# A minibinder against a Streptococcus signal peptide

The target was a Streptococcus protein annotated as "signal peptide".

Target sequence: MKTPLNLPVLSSKKALAIIKEKNLKNVYLAGHSLGGVVACMNADAAKTNVTGLILLASYPSEKTDLSKDKLKVLSITASKDKILKWNHYNKAKKRLPQDTKYVNISGGNHSEFGDYGHQAKDGKASISQKEQEKEITTAITSFIN

Starting binder: MSLKKLKELKDPLLNLFDFDPSSLIIIKLENDRKIYYVLSGGKVYEVVVDKDGKVISVKEEKF

Modelled complex:
Amino acid sequence: MKTPLNLPVLSSKKALAIIKEKNLKNVYLAGHSLGGVVACMNADAAKTNVTGLILLASYPSEKTDLSKDKLKVLSITASKDKILKWNHYNKAKKRLPQDTKYVNISGGNHSEFGDYGHQAKDGKASISQKEQEKEITTAITSFIN
Amino acid sequence: MSLKKLKELKDPLLNLFDFDPSSLIIIKLENDRKIYYVLSGGKVYEVVVDKDGKVISVKEEKF
């Protein structure tokens, strides 16, 4: 069995295609976990159209370097997240613009960045999903405005 | 998440990850509204949200 070179991450240039087809300018991209890795790839590929990038428990892959792009970046993580690969996340900071904004939600976890249920290996949140959603919304609203 | 559920959201960004953790959103800000393009499950949804956060339109885009 062959591993395709266009794995979902590599073949996920659909955001770029939409941006170009609709001639979108000054947009933000947002993604959580693997969706954030894809958002990084598309923000880099469409950097003249993308104003900002919002990462929820995510980071650019080692093949994506955004450090020199004119992107605003917001990176939100949670202190009880046991799914995020923290060593890779910390190394990935050098691939983000130096003025990237970092928000770590005390007591949140990986799974509560969405409403898709608890992942078995995740940490137990010490705040409610609603409280984590409020912190996420506050950070994003401040970042965009 | 279905088109029906997207129409019921006050802020689709808060529920972005109901779909698939590989999903992503394009956010276009306009003077009096936001337009979201939600890429999830191989599909694209256009969601228009007014300045008060109310979803006023949801449409599956054919790309």
């Amino acid at each position: 069995m062959k591993t395709p070179l266009n794995l979902p991450v590599l073949s996920s240039k659909k955001a770029l295609a939409i941006i170009k087809e609709k001639n979108l300018k000054n947009v933000y991209l947002a993604g959580h976990s693997l969706g954030g890795v894809v958002a990084c790839m598309n923000a880099d590929a469409a950097k003249t159209n993308v104003t900002g990038l919002i990462l929820l428990a995510s980071y650019p892959s080692e093949k994506t370097d955004l450090s020199k792009d004119k992107l605003k970046v917001l990176s939100i993580t949670a202190s009880k997240d046991k799914i995020l690969k923290w060593n890779h996340y910390n190394k990935a900071k050098k691939r983000l613009p130096q003025d990237t904004k970092y928000v770590n939600i005390s007591g949140g976890n990986h799974s509560e960045f969405g409403d898709y249920g608890h992942q078995a290996k995740d940490g137990k949140a010490s705040i409610s999903q609603k409280e984590q959603e409020k912190e996420i919304t506050t950070a994003i609203t401040s970042f965009i405005n | 998440m279905s088109l029906k559920k997207l129409k019921e959201l006050k802020d689709p960004l808060l529920n972005l990850f109901d779909f698939d953790p590989s999903s992503l959103i394009i956010i276009k800000l306009e003077n009096d509204r936001k337009i979201y393009y939600v890429l999830s499950g191989g599909k694209v949804y256009e969601v228009v949200v007014d300045k008060d956060g109310k979803v006023i339109s949801v449409k599956e885009e054919k790309f």

None of these binders was made or assayed; all structures and binding effects are predictions.

## The binding loop and the tail

Round 1 applied F17Y+F63Y to the starting binder, the first template (the best design so far). F17 lay against target G31, H32 and L56, and F63 against target A17, I18 and E21. With both in place, the target was predicted to be engaged about as well as before, so the template stayed. Y17 moved to target G114, D115 and E133, and Y63 added a hydrogen bond to target E21, with no evident net benefit.

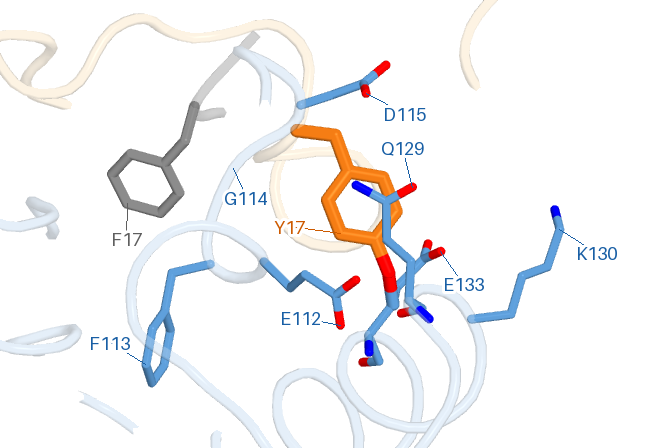
F17Y near target F113, G114, D115 and E133, with the old binder overlaid on the new pose (old side chain gray, new orange, target blue). Only one of the repeated predictions is pictured each time, with dashes for its possible hydrogen bonds; the text goes by what most predictions agree on, which may be fewer bonds.

Round 2 tried I27L+K43S+F63Y. I27 met target Y28 through backbone and side chain, K43 grazed target K14, and F63 covered the helix around target I18. The predicted bottom line was essentially unaffected binding, and the template stood. L27 kept the backbone bond, S43 made no lasting contact, and Y63 again bonded to target E21. That bond was probably too exposed to matter much.

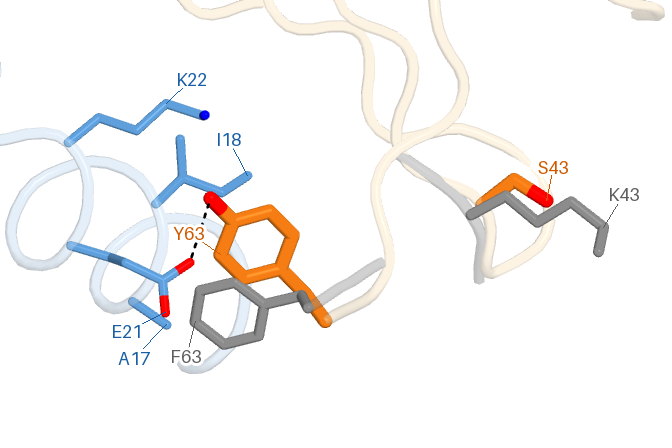
F63Y and K43S, with target A17, I18, E21 and K22.

Round 3 brought L13R+F17V+S22G. L13 rested on target I140, F17 sat by target H32, and S22 brushed target L34 and G35. Computationally, this binder bound comparably to the template, which remained. V17 reached target E133, but R13 left target I140 and binder P21 lost its backbone bond to target G35. Gains and losses may have cancelled.

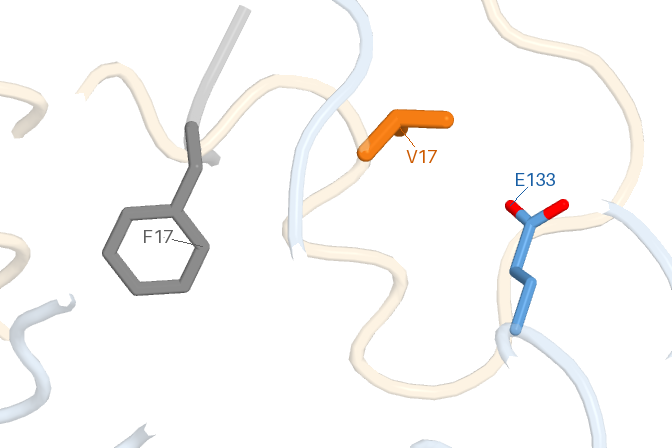
F17V and target E133, with the old binder overlaid on the new pose.

## The sheet and the flanking target helices

Round 4 tested S23G+L24A+G42A. S23 skimmed target G31, H32 and G35, L24 nestled against target V38 and A39, and G42's backbone bonded to target K14. The predicted effect on binding was a reduction, and the template was kept. A24 hardly reached target V38, and A42 lost the bond. Either loss could have been responsible.

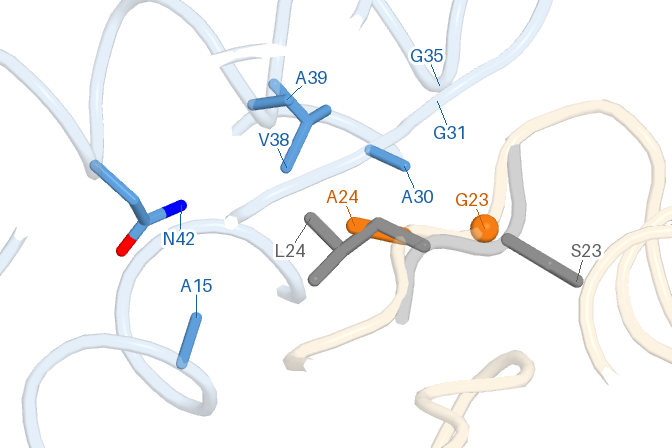
L24A and S23G, with target G31, G35, V38 and A39.

Round 5 introduced Y37W+L39K. Y37 touched target I18, K22 and L24, while L39 covered target K14, A15 and I18. The modelled association seemed to deteriorate, leaving the template unchanged. W37 retained tyrosine's partners, but K39 made no stable contact and binder G42 lost its bond. Lysine probably suited this patch poorly, being charged, less hydrophobic and close to target K14.

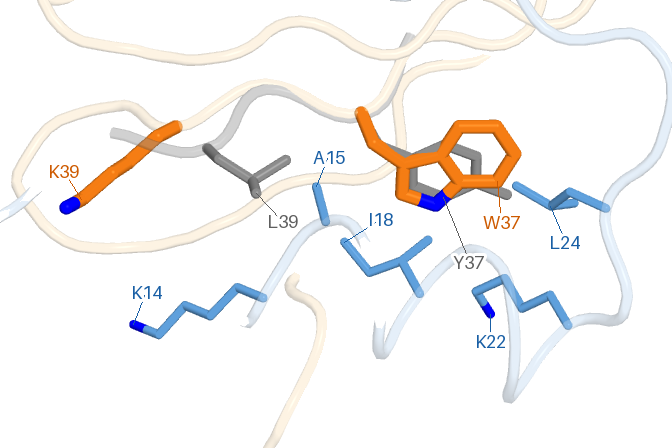
Y37W and L39K, with target K14, A15, I18, K22 and L24.

Round 6 paired Y37R+F63V, replacing the rings that flanked target I18. According to the prediction, the binder was about as good at holding the target, and the template stayed. R37 still lay along target K22 and L24, despite the like charge nearby, and V63 kept target I18. Arginine's long aliphatic stem may have stood in for the ring.

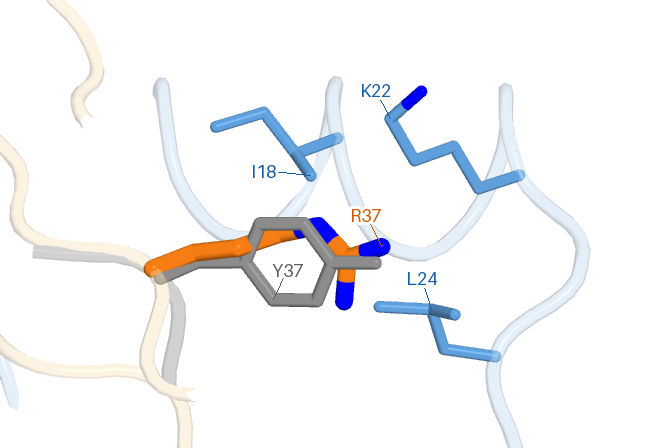
Y37R beside target I18, K22 and L24.

Round 7 combined L24A+Y37M, altering the leucine against target V38 and A39 and the tyrosine against target I18, K22 and L24. The target was predicted to be engaged far worse than by the template, which was retained. A24 held only target A39, and M37 merely grazed target I18. Thinning both contact patches at once was the likely cost.

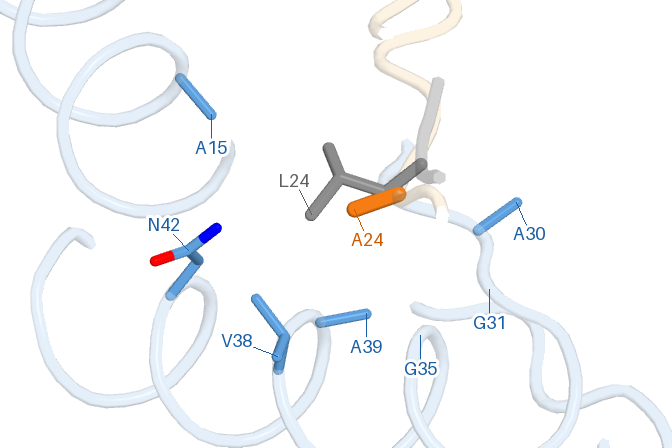
L24A among target A15, G35, V38 and A39.

Round 8 made I27F+L39K, at the isoleucine paired with target Y28 and the leucine over target K14, A15 and I18. The computed bottom line was much poorer binding, so neither was adopted. F27 reached target I54 and I144, but the pose shifted and K39 again found no partner. The recurrence pointed to K39, though the bulky ring may have contributed.

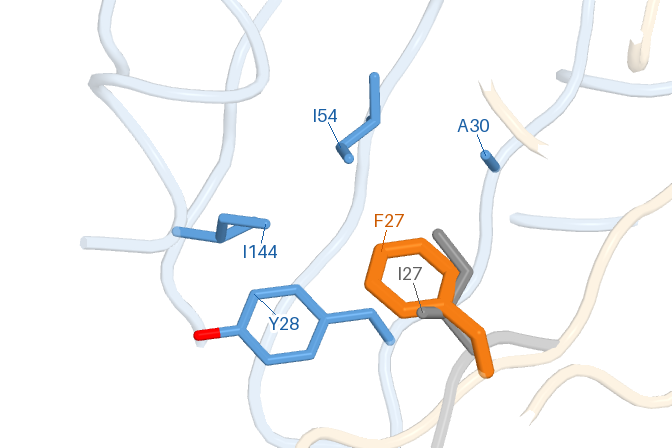
I27F with target Y28, A30, I54 and I144.

## The binding loop and the paired strand

Round 9 tried F17V+S23D+V49S. F17 lay against target G31, H32 and L56, S23 skimmed the surface near target G35, and V49 had no lasting contact. Computationally, this binder compared favorably with the template and replaced it.

V17 settled against target F113, E133 and I136, bonding backbone to backbone with target D115. Binder L16 gained target A30 and I54, and binder L14's backbone bonded to target T137. D23 and S49 contributed little directly. The smaller valine plausibly let the loop reseat, but it had brought no net gain in round 3, so its companions apparently mattered.

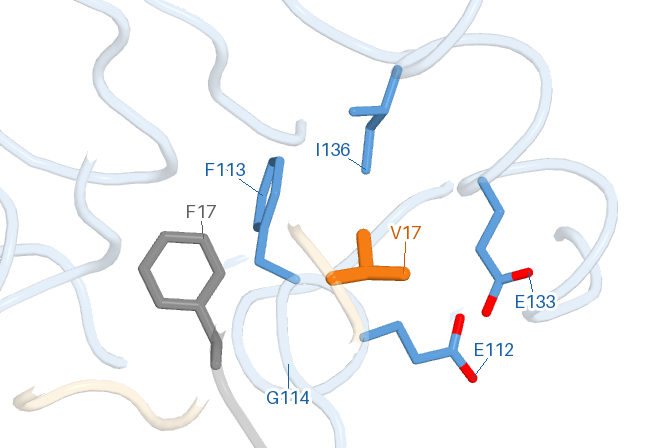
F17V near target F113, E133 and I136, with the old binder overlaid on the new pose.

Round 10 applied F19N+I25L+I27M to the new template. F19 had no regular partner, while I25 and I27 paired with target A30 and Y28. The computed effect was a reduction in binding, and the template stood. The strand pairing survived and M27 reached target I144, but binder L16 lost target I54 and I140, and binder L14 its bond. The loop had apparently loosened.

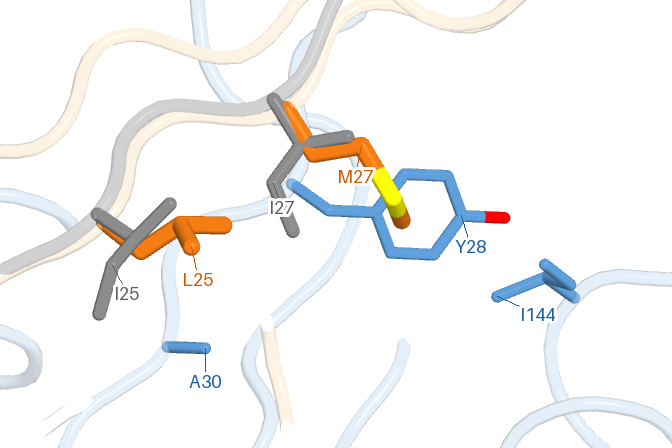
I27M and I25L with target Y28, A30 and I144.

Round 11 tested L13F+V17L. L13 touched target I140, and V17 sat among target F113, E133 and I136. The predicted association seemed to weaken, so both were dropped. F13 added target I144, but L17 missed target I136, and binder L16 left target A30 and I54. The extra bulk may have displaced the loop.

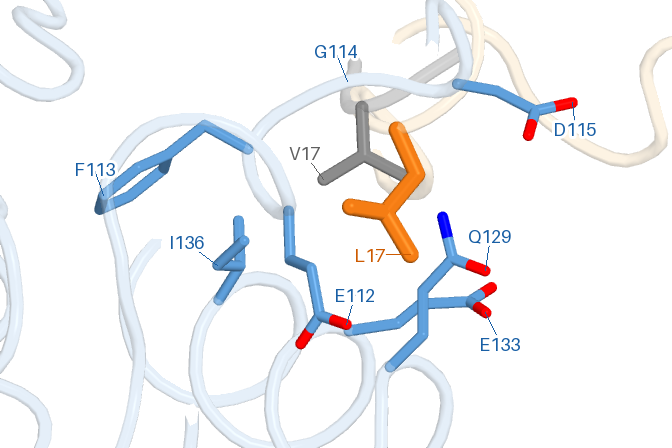
V17L near target F113, G114, D115, E133 and I136.

Round 12 brought D23L+L24I+I25M. D23 brushed target A30, G31 and G35, L24 met target V38 and A39, and I25 lay on target A30. The prediction made this binder worse at holding the target, and the template remained. L23 gained a backbone bond to target H32, but I24 traded target A39 for G35, and M25 kept only its backbone bond. Shape seemed to matter beyond hydrophobicity.

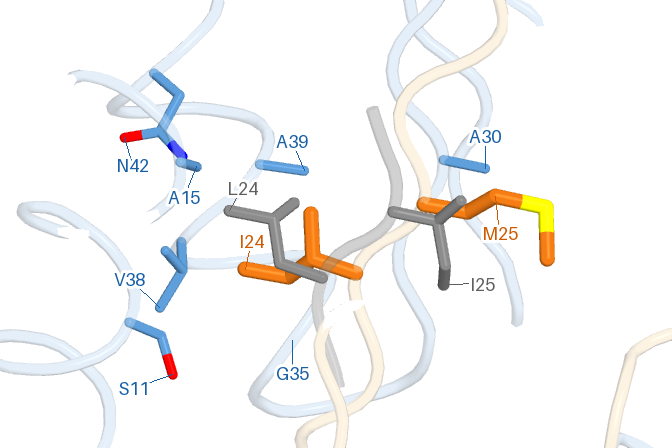
L24I and I25M with target A30, G35, V38 and A39.

Round 13 introduced D18R+D20E. D18 sat near the like charge of target D115, and D20 had no stable contact. With these in place, the target was predicted to be engaged better, and this became the template. R18 lay against target D115 and formed a salt bridge with target E133, while E20 stayed free. Turning repulsion into attraction was the likely gain, though D18R was never tested alone.

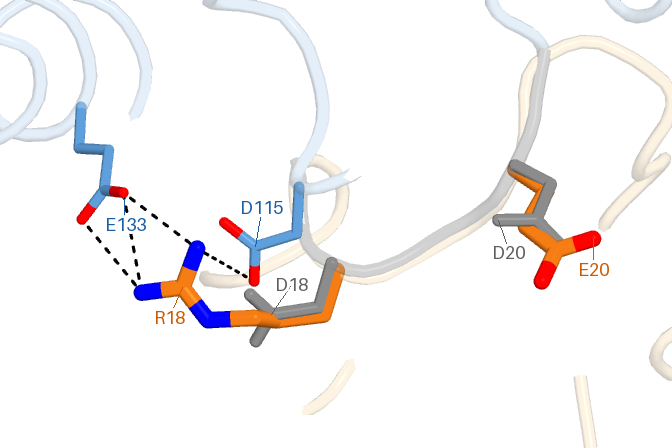
D18R and D20E, with target D115 and E133.

Round 14 tried E8K+L14K+I27L. E8 was clear of the target, L14 touched target T137 and I140, and I27 paired with target Y28. The predicted bottom line was far poorer binding, and the template stayed. K8 remained free, L27 kept its contacts, and K14 on the binder lost target I140. Since I27L was tolerated in round 2, suspicion fell on L14K, which charged a hydrophobic contact.

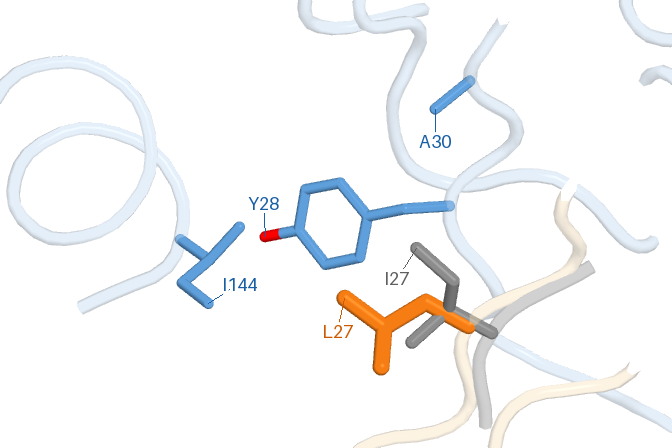
I27L with target Y28, A30 and I144.

Round 15 combined V17F+I25T+E61R. V17 sat by target F113, E133 and I136, I25 lay on target A30, and E61 formed a salt bridge with target K22. Computationally, this binder compared very unfavorably with the template and was discarded. F17 only grazed target L56, T25 kept just its backbone bond, and R61 faced target K22 with like charge. Each plausibly hurt.

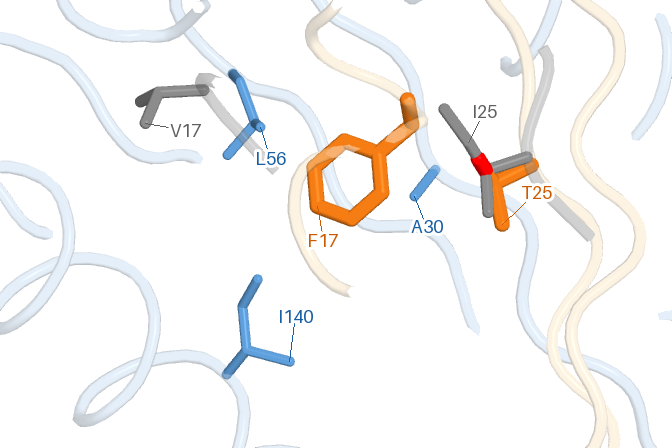
V17F and I25T near target A30, L56 and I140, with the old binder overlaid on the new pose.

## Around binder position 19

Round 16 tested F19M+L39I. F19 brushed target G114, and L39 covered target K14, A15 and I18. The predicted effect on binding was a reduction, and the template was kept. I39 preserved leucine's partners. M19 moved onto target A30 and G31, while binder L13 and L14 lost target I140, suggesting a costly loop rearrangement.

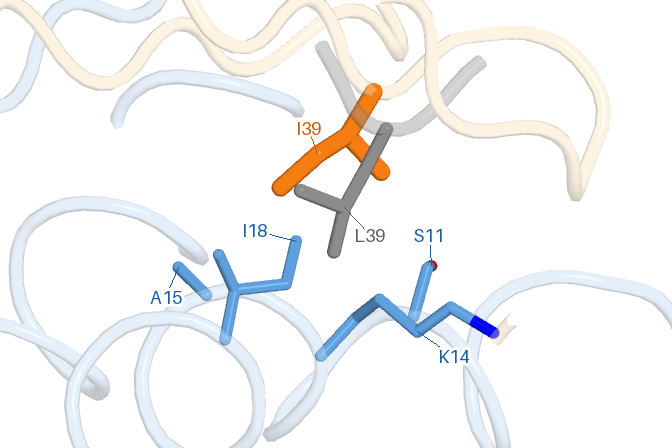
L39I with target S11, K14, A15 and I18.

Round 17 made L16F+F19M+S22G. L16 touched target A30, I54 and I140, while F19 skimmed target G114 and S22 target L34 and G35. The modelled association seemed to worsen, so the template stood. F16 missed target I54, M19 met target G31, and G22 bonded to target H32's backbone. Binder L13 and L14 again left target I140, probably outweighing those additions.

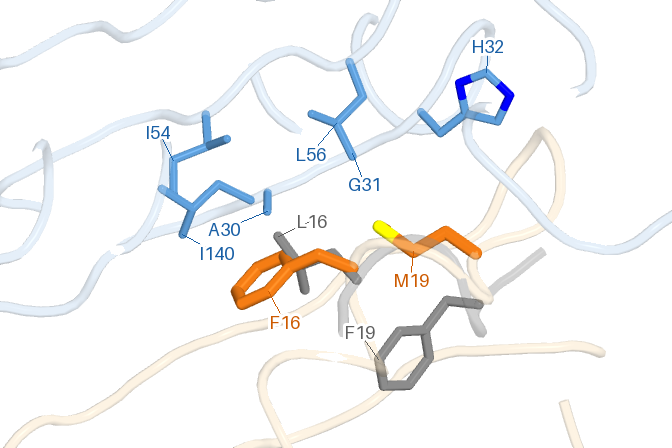
L16F and F19M with target A30, G31, H32, I54 and I140.

Round 18 paired F19M+G53F. F19 grazed target G114, and G53 had no lasting contact. According to the prediction, the binder held the target less well, and the template remained. F53 reached target I144 and M19 target A30 and G31, yet binder L13 and L14 once more lost target I140. That shared loss implicated F19M, without isolating it.

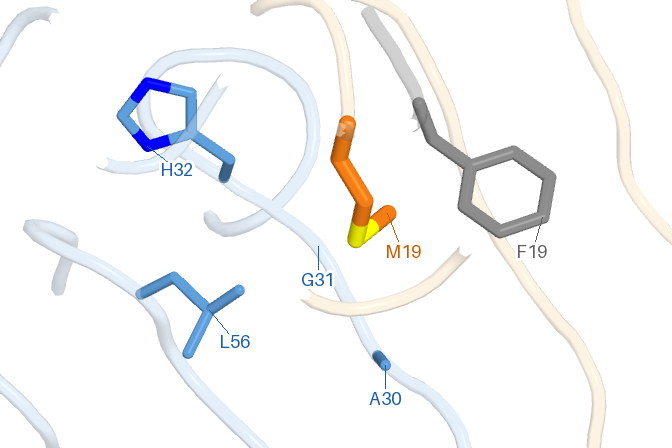
F19M with target A30, G31, H32 and L56.

## What the target wants

The best design came from round 13 and carried F17V+D18R+D20E+S23D+V49S. It was predicted to bind far better than the starting binder, with a confidently modelled interface.

Final binder: MSLKKLKELKDPLLNLVRFEPSDLIIIKLENDRKIYYVLSGGKVYEVVSDKDGKVISVKEEKF

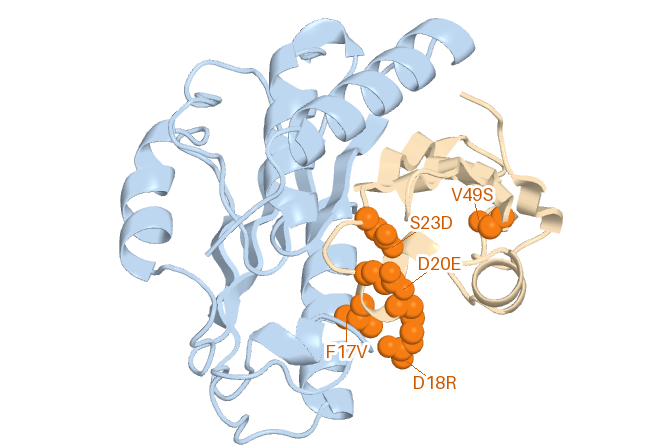
The final complex, with the target pale blue, the binder pale orange and side chains differing from the start as orange spheres.

The predictions favored a binder strand paired through I25 and I27 with target A30 and Y28, with hydrophobic I26 and L29 alongside. They favored leucine at binder 24, against target V38 and A39, and at 39, against target A15 and I18. Binder 37 seemed to need a large side chain, 61 an acid facing target K22, and 42 its glycine. Position 63 was permissive.

In the loop, the predictions favored leucines at 13, 14 and 16 around target I140, a compact valine at 17 beside target F113 and I136, and arginine at 18 facing target D115 and E133. They argued against lysine at binder 14 or 39, alanine at 24, methionine at 19, and added bulk that gained contacts while unseating the loop.